Mutating a minibinder against RutB

The target is the peroxyureidoacrylate/ureidoacrylate amidohydrolase RutB from Actinomycetes.

Target sequence: MRTALVAVDLQNDFCTGPVAAARPGGPAALARVVANTARAVGLAREAGVEVVFVRFAGDLAFQRPSWRRRDRLLGKRPKCLSGTWGAEFRGVAPADGERVFTKRACFDAFLAHGFGGYLRRRRIGHLVFAGVYADVCVDSTARTAFQKGFHVTVLTDCTTALHRSDDETVRFMKVVYGARTATHDQPASWAHFAGEEDEWTSRPEASKAESAGRR

Starting binder sequence: MEKSLIEKSKSLDLEEFKKLLRAVFKEYYEQSGNKISGKIIEKLFKQAVEAFKNGKIESYFSY

Folding the sequences together gives this model.
Amino acid sequence: MRTALVAVDLQNDFCTGPVAAARPGGPAALARVVANTARAVGLAREAGVEVVFVRFAGDLAFQRPSWRRRDRLLGKRPKCLSGTWGAEFRGVAPADGERVFTKRACFDAFLAHGFGGYLRRRRIGHLVFAGVYADVCVDSTARTAFQKGFHVTVLTDCTTALHRSDDETVRFMKVVYGARTATHDQPASWAHFAGEEDEWTSRPEASKAESAGRR
Amino acid sequence: MEKSLIEKSKSLDLEEFKKLLRAVFKEYYEQSGNKISGKIIEKLFKQAVEAFKNGKIESYFSY
């Protein structure tokens, strides 16, 4: 089973400006998350861990009726409009050959065209999450990943929550969908998943085939 | 940890909020290297002021 580091929504409209200012610790907290994530991406590349980027696109053309109704009722404005600086990656960007998946006015990367299919084709069964925001798009994607049978790790120094506290959000992730936690600077802790199945050789050959194969 | 814009806004009057918000948008404009027009910045500022007046700051500065 292979591991992917998934960098979520590290874009100017989320990592700087008024959205970043709305989060406790403000733009400085986001700058730390971005810097730590850039280091995590470098370490993943060195370790042969696949790096996948997910981005948000908030264009009106992508918004479903429920999204538009919420925005109207709550006074929200679109973020990460296509072709704007706000939509551009901040502090870390895809290298040649690294995949980028676009969330079209949605939280969950599994709603992005091709994301789930790509993970399956690449034999990826462990997702390591970085990026923002921990309690919105990261959480939404990680909960779906768990339900689809992925092992989930969250890099706690590479993410932060927008509405909730970081500690509350991480506790929820651990308690509700069994997320493992690690910090970016210890890739031995996150670069691969060392589960019971990988370490248990007394089972019939099915368990070895499963750990060497796919879900 | 520094209080958020949302937390600070709870204890500010309108003029105090505008001062804080101008600093936030000035930094945002500068970090963009002029890729966000001043016209767009002013529009976003006015919308954020309306959000403050209507008690909708938290939702305005989110997804």

Every structure and every effect on binding described here comes from computation, not from measurement.

Design 1 makes the mutation E58S in the binder's fourth helix, where Glu58 touches and hydrogen-bonds to target His163. It is predicted to bind worse than the starting binder, which remains the parent sequence. Ser58 finds no lasting contact, and binder Ser62 switches its hydrogen bond from target His163 to Lys76. Losing both links to the histidine probably accounts for the drop.

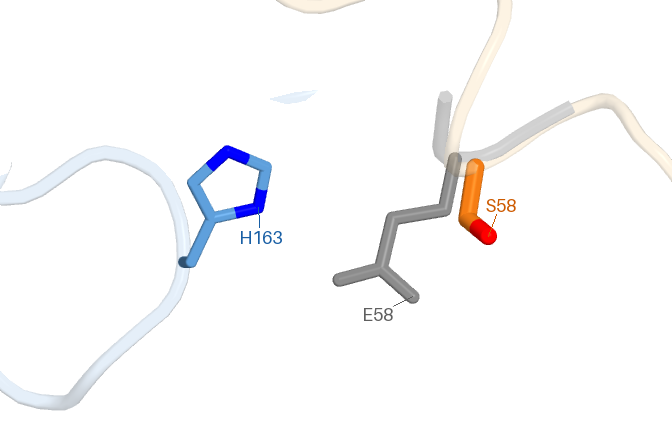
E58S beside target His163, with the old side chain in gray, the new one in orange and the target in blue. Here and below, any dashes link polar atoms that lie close in one sampled model; a bond that most other predictions lack is treated as absent in the text.

Design 2 is M1L + Y28N + Q31I. The binder's N-terminal Met1 rests on target Pro24 and Gly25. In its second helix, Tyr28 hydrogen-bonds to target Asp13 and covers Thr16, Gly17, Pro18 and Trp85, while Gln31 touches target Thr16. The design underperforms badly in silico and is dropped. Leu1 has no stable partner, Asn28 reaches only target Gly17, Ile31 meets target Trp85, and binder Glu58 loses its hydrogen bond to target His163. Removing the well-connected tyrosine is the likeliest cause, though the mutations are not separated.

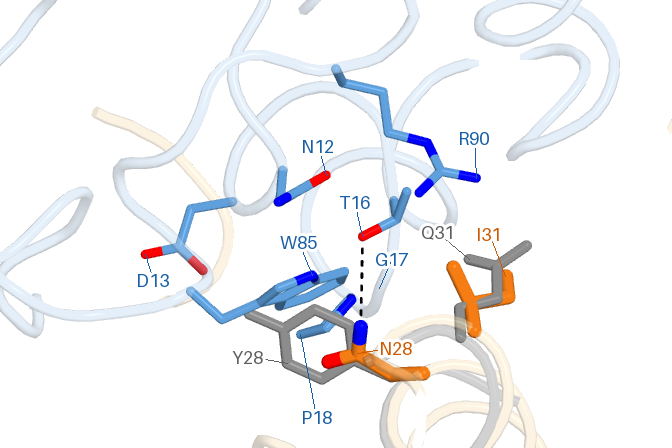
Y28N and Q31I with target Asn12, Asp13, Thr16, Gly17, Pro18, Trp85 and Arg90.

Design 3 carries F25Y in the second helix, where Phe25 lies against target Pro18. It is superior by the score and becomes the parent sequence. Tyr25 lies against the same proline, a common partner for aromatic rings. The hydroxyl gains no target hydrogen bond, so the contacts leave the improvement unexplained.

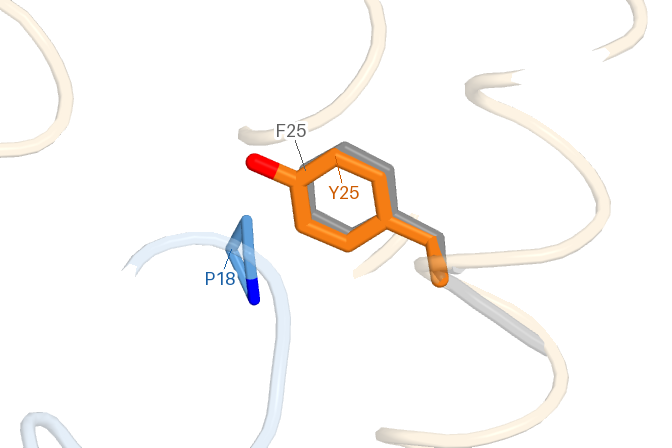
F25Y next to target Pro18.

Design 4 introduces K35G in the loop after the second helix. Lys35 leans on target Trp85 and forms a salt bridge with Glu88. Predicted binding is essentially unchanged, and the parent sequence stays. Gly35 only grazes the tryptophan, while binder Glu58 gains packing against target His163. The lysine's contacts seem dispensable, or their loss is offset.

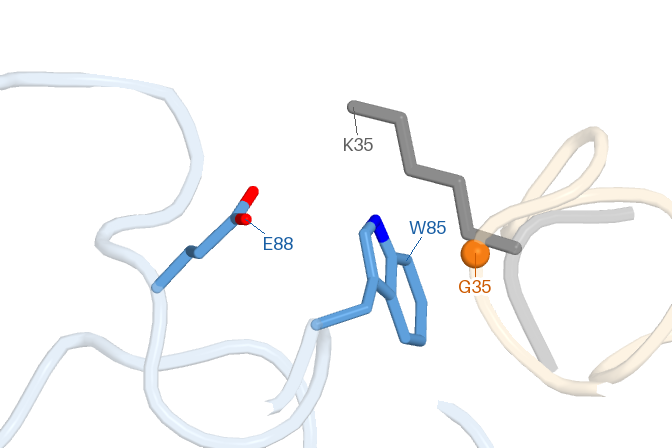
K35G with target Trp85 and Glu88.

Design 5 combines S4G + Q31P + Y63I. Ser4, in the N-terminal loop, touches target Ala22 and hydrogen-bonds to its backbone; Gln31 now hydrogen-bonds to target Thr16 and Arg90. The C-terminal Tyr63 nestles among target Phe14, Phe56, Phe107, Tyr133, Val136 and Cys137, with hydrogen bonds to Asp9, Arg70 and the backbones of Val132 and Tyr133. The design is predicted to bind far worse and is discarded. It cannot be placed reliably on the target. Isoleucine lacks the ring and hydroxyl that suit this pocket, and proline may distort the second helix; either could be responsible.

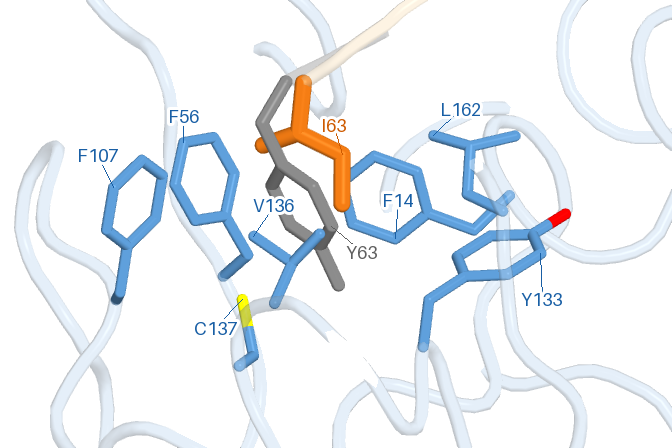
Y63I among target Phe14, Phe56, Phe107, Tyr133, Val136, Cys137 and Leu162.

Design 6 makes I6V in the first helix, where Ile6 contacts target Ala22. It outperforms the parent sequence in silico and replaces it. Val6 keeps that contact, while binder Leu5 gains packing on target Pro18 and binder Glu58 on target His163. The smaller side chain may let the helix settle more snugly.

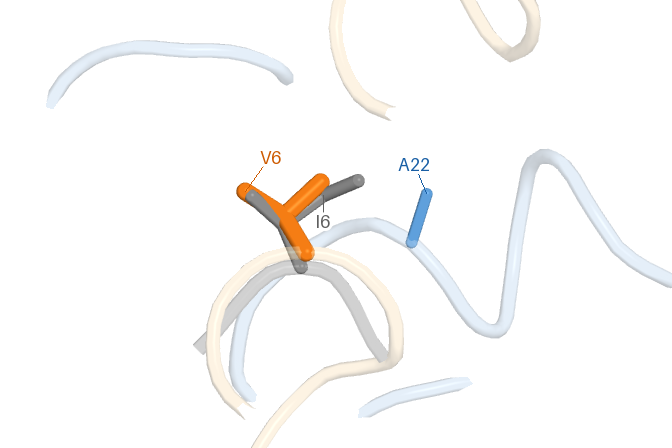
I6V beside target Ala22.

Design 7 tries K35L, replacing the loop lysine that touches target Trp85 and pairs with Glu88. By the score it is inferior, so lysine stays. Leu35 retains the tryptophan contact without the salt bridge. Since glycine also gives up that bridge at no evident cost, charge alone is a poor explanation; perhaps this loop accommodates a flexible residue better than a branched hydrophobic one.

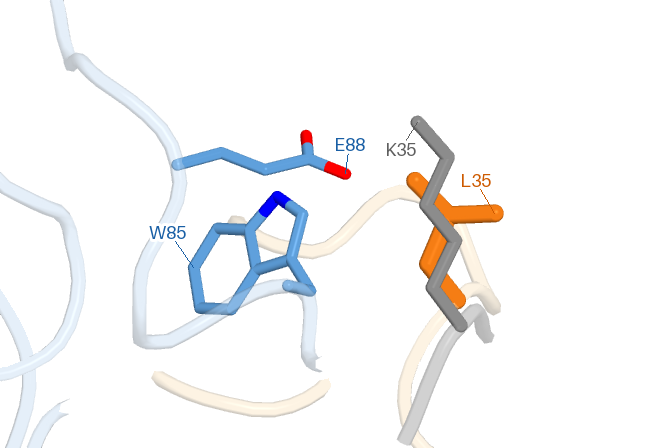
K35L with target Trp85 and Glu88.

Design 8 is S32K + K35H + Y63V. Ser32, in the second helix, touches target Trp85, as does Lys35, which also pairs with target Glu88. Tyr63 fills the target's aromatic pocket. This combination is far inferior by the score and is set aside. No dependable binding arrangement emerges. As in design 5, an aliphatic residue replaces Tyr63, which casts suspicion on that change without isolating it.

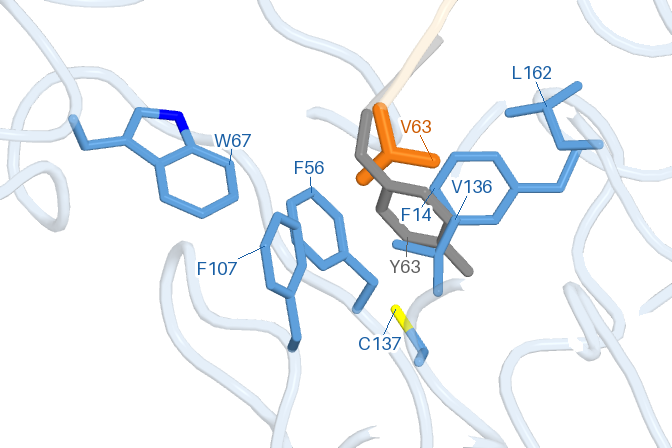
Y63V among target Phe14, Phe56, Trp67, Phe107, Val136, Cys137 and Leu162.

Design 9 puts L5Q in the first helix. Leu5 sits against target Pro18 and Ala21 and shares a backbone hydrogen bond with the latter. The design is predicted to bind much worse, and leucine is retained. Gln5 keeps both interactions with the alanine but leaves the proline. Binder Glu58 and Phe61 also lose target His163 and Val19, respectively, although Tyr63 picks up target Leu162. A polar amide probably suits this nonpolar patch poorly.

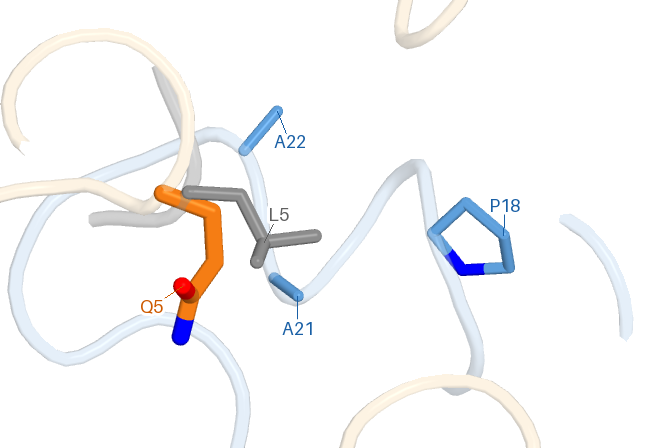
L5Q with target Pro18, Ala21 and Ala22.

Design 10 carries Q31E in the second helix. In the current parent sequence, Gln31 only brushes target Thr16, Trp85 and Arg90. The two perform about equally in silico, and glutamine stays. Glu31 contacts the threonine and tryptophan, hydrogen-bonds to the former and forms a salt bridge with the arginine. The cost of stripping water from a carboxylate may cancel these gains.

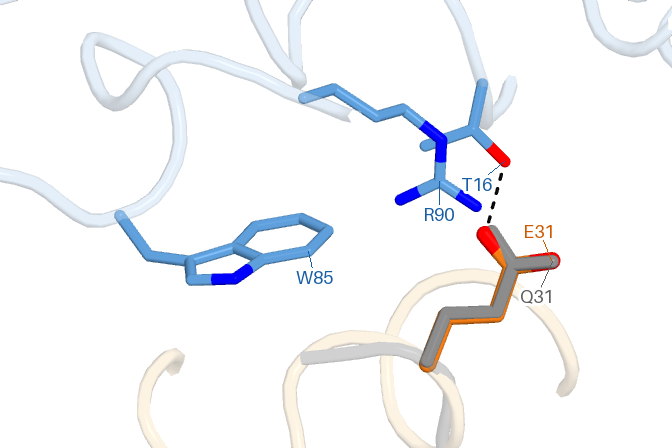
Q31E with target Thr16, Trp85 and Arg90.

Design 11 combines K56Y + F61E + S62A. Lys56, in the fourth helix, touches target Leu74 and hydrogen-bonds to the backbone of Leu73. In the binder's tail, Phe61 rests on target Pro18 and Val19, and Ser62 hydrogen-bonds to target His163 and, through its backbone, Lys79. In silico the design underperforms by a wide margin and is not kept. Its position on the target is too uncertain to assign contacts. Putting a charge where Phe61 meets nonpolar residues is a plausible cause, but the other mutations may contribute.

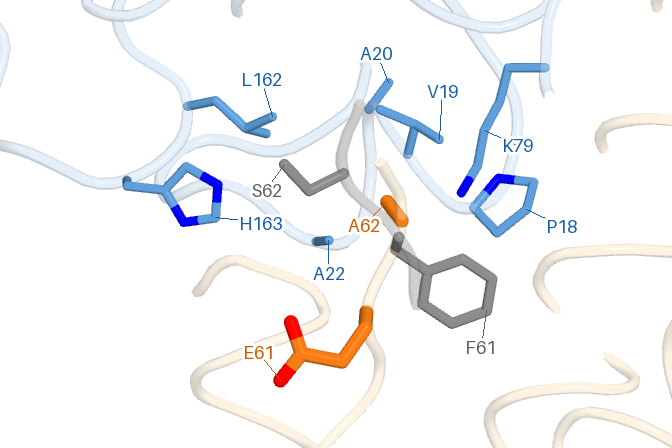
F61E and S62A, overlaid on the parent sequence's pose, with target Pro18, Val19, Ala20, Ala22, Lys79, Leu162 and His163.

Design 12 makes Y60L in the fourth helix. Tyr60 lies against target Arg77, and its backbone hydrogen-bonds to target Lys79. The result is greatly inferior by the score, leaving the parent sequence in place. Leu60 preserves the backbone bond but loses the arginine. Binder Ser4 and Glu58 lose target Arg23 and His163, respectively, while Tyr63 gains target Leu162. An aromatic face may be needed here, since it can form a cation–π interaction with arginine and leucine cannot.

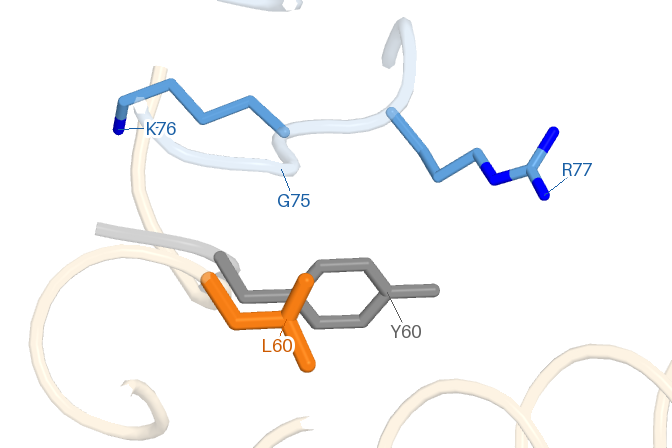
Y60L with target Gly75, Lys76 and Arg77.

Design 13 is S4G + S11T + K56L. Ser4 hydrogen-bonds to the backbone of target Ala22 and touches Arg23. Ser11, in the first helix, has no persistent target contact. Lys56 touches target Leu74 and bonds to the Leu73 backbone. The design is predicted to bind better, and all three mutations enter the parent sequence. Gly4 merely skims the target, Thr11 still has no partner, and Leu56 keeps the Leu74 contact. New backbone hydrogen bonds join binder Glu2 to target Gly25, and binder Leu5 and Val6 to target Ala22. Glycine may let the N-terminal backbone fit more closely, and leucine is a natural partner for Leu74, but no mutation can be credited alone.

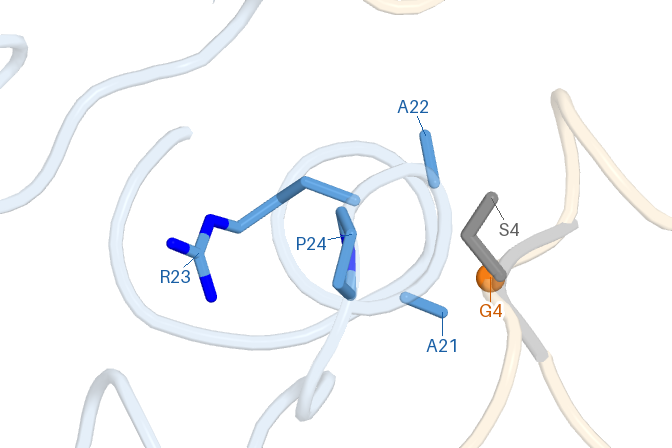
S4G with target Ala21, Ala22, Arg23 and Pro24.

Design 14 introduces Y25A in the second helix, where Tyr25 covers target Pro18. It underperforms heavily in silico, so tyrosine stays. Ala25 makes no lasting contact, binder Leu5 loses target Pro18, and binder Phe61 loses target Val19. With phenylalanine workable and tyrosine better, a large ring here appears to support the surrounding hydrophobic cluster.

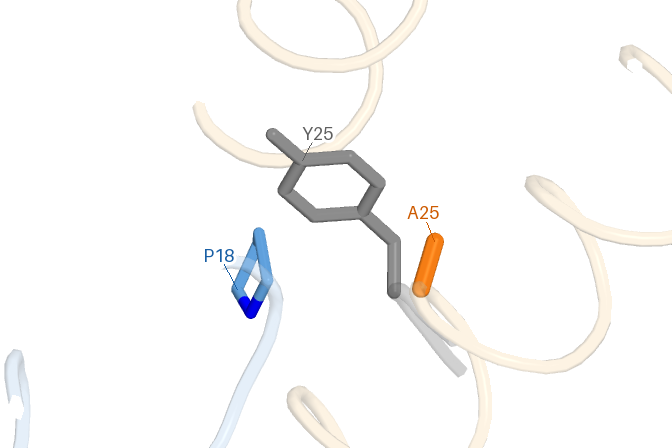
Y25A next to target Pro18.

Design 15 tries E58D, shortening the fourth-helix glutamate that touches and hydrogen-bonds to target His163. It is about level by the score and is not adopted. Asp58 scarcely reaches the histidine. Binder Gln47 and Tyr60 gain contacts with target Arg77 and Gly75, respectively, while binder Ser59 loses packing on target Lys76. The retained negative charge or these new contacts may explain why aspartate is tolerated where serine is not.

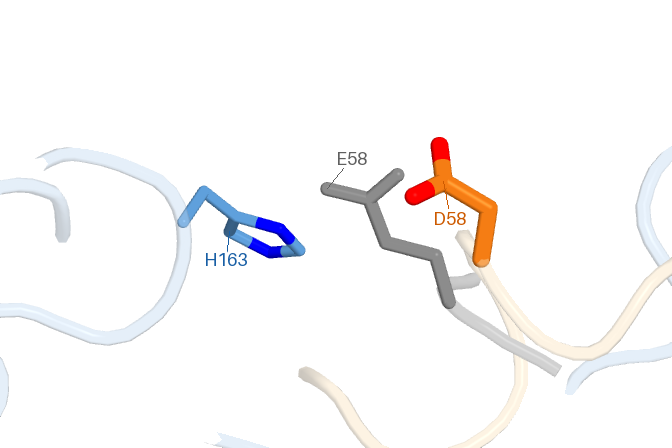
E58D beside target His163.

The best overall is design 13, which carries S4G + I6V + S11T + F25Y + K56L. It is predicted to bind far better than the starting binder, with a confidently modelled interface.

Final sequence: MEKGLVEKSKTLDLEEFKKLLRAVYKEYYEQSGNKISGKIIEKLFKQAVEAFKNGLIESYFSY

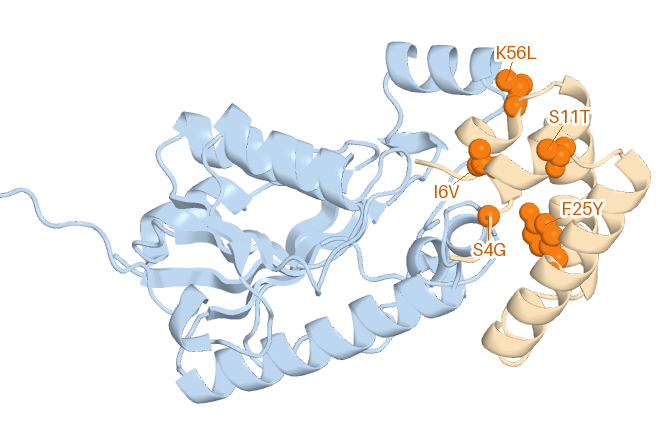
The final complex, with the target in pale blue, the binder in pale orange and the side chains that differ from the start as orange spheres.

Against RutB, the predictions favor a binder that surrounds target Pro18 with nonpolar side chains and offers an aromatic ring to target Arg77. Single mutations support binder Leu5, Tyr25 and Tyr60, a compact valine at position 6, and an acidic residue at 58 near target His163. Binder Tyr63 in the aromatic pocket, Tyr28 reaching target Asp13 and Phe61 on target Pro18 and Val19 also appear central, though that evidence comes from contacts and combined mutations. Binder Gly4, Thr11 and Leu56 are favored as a set.

The predictions argue against making Leu5 polar, stripping the interface of its aromatic rings, or placing serine at binder position 58 or leucine at 35. Salt bridges near target Trp85 seem to matter less: adding one with Q31E or removing one with K35G leaves predicted binding about the same.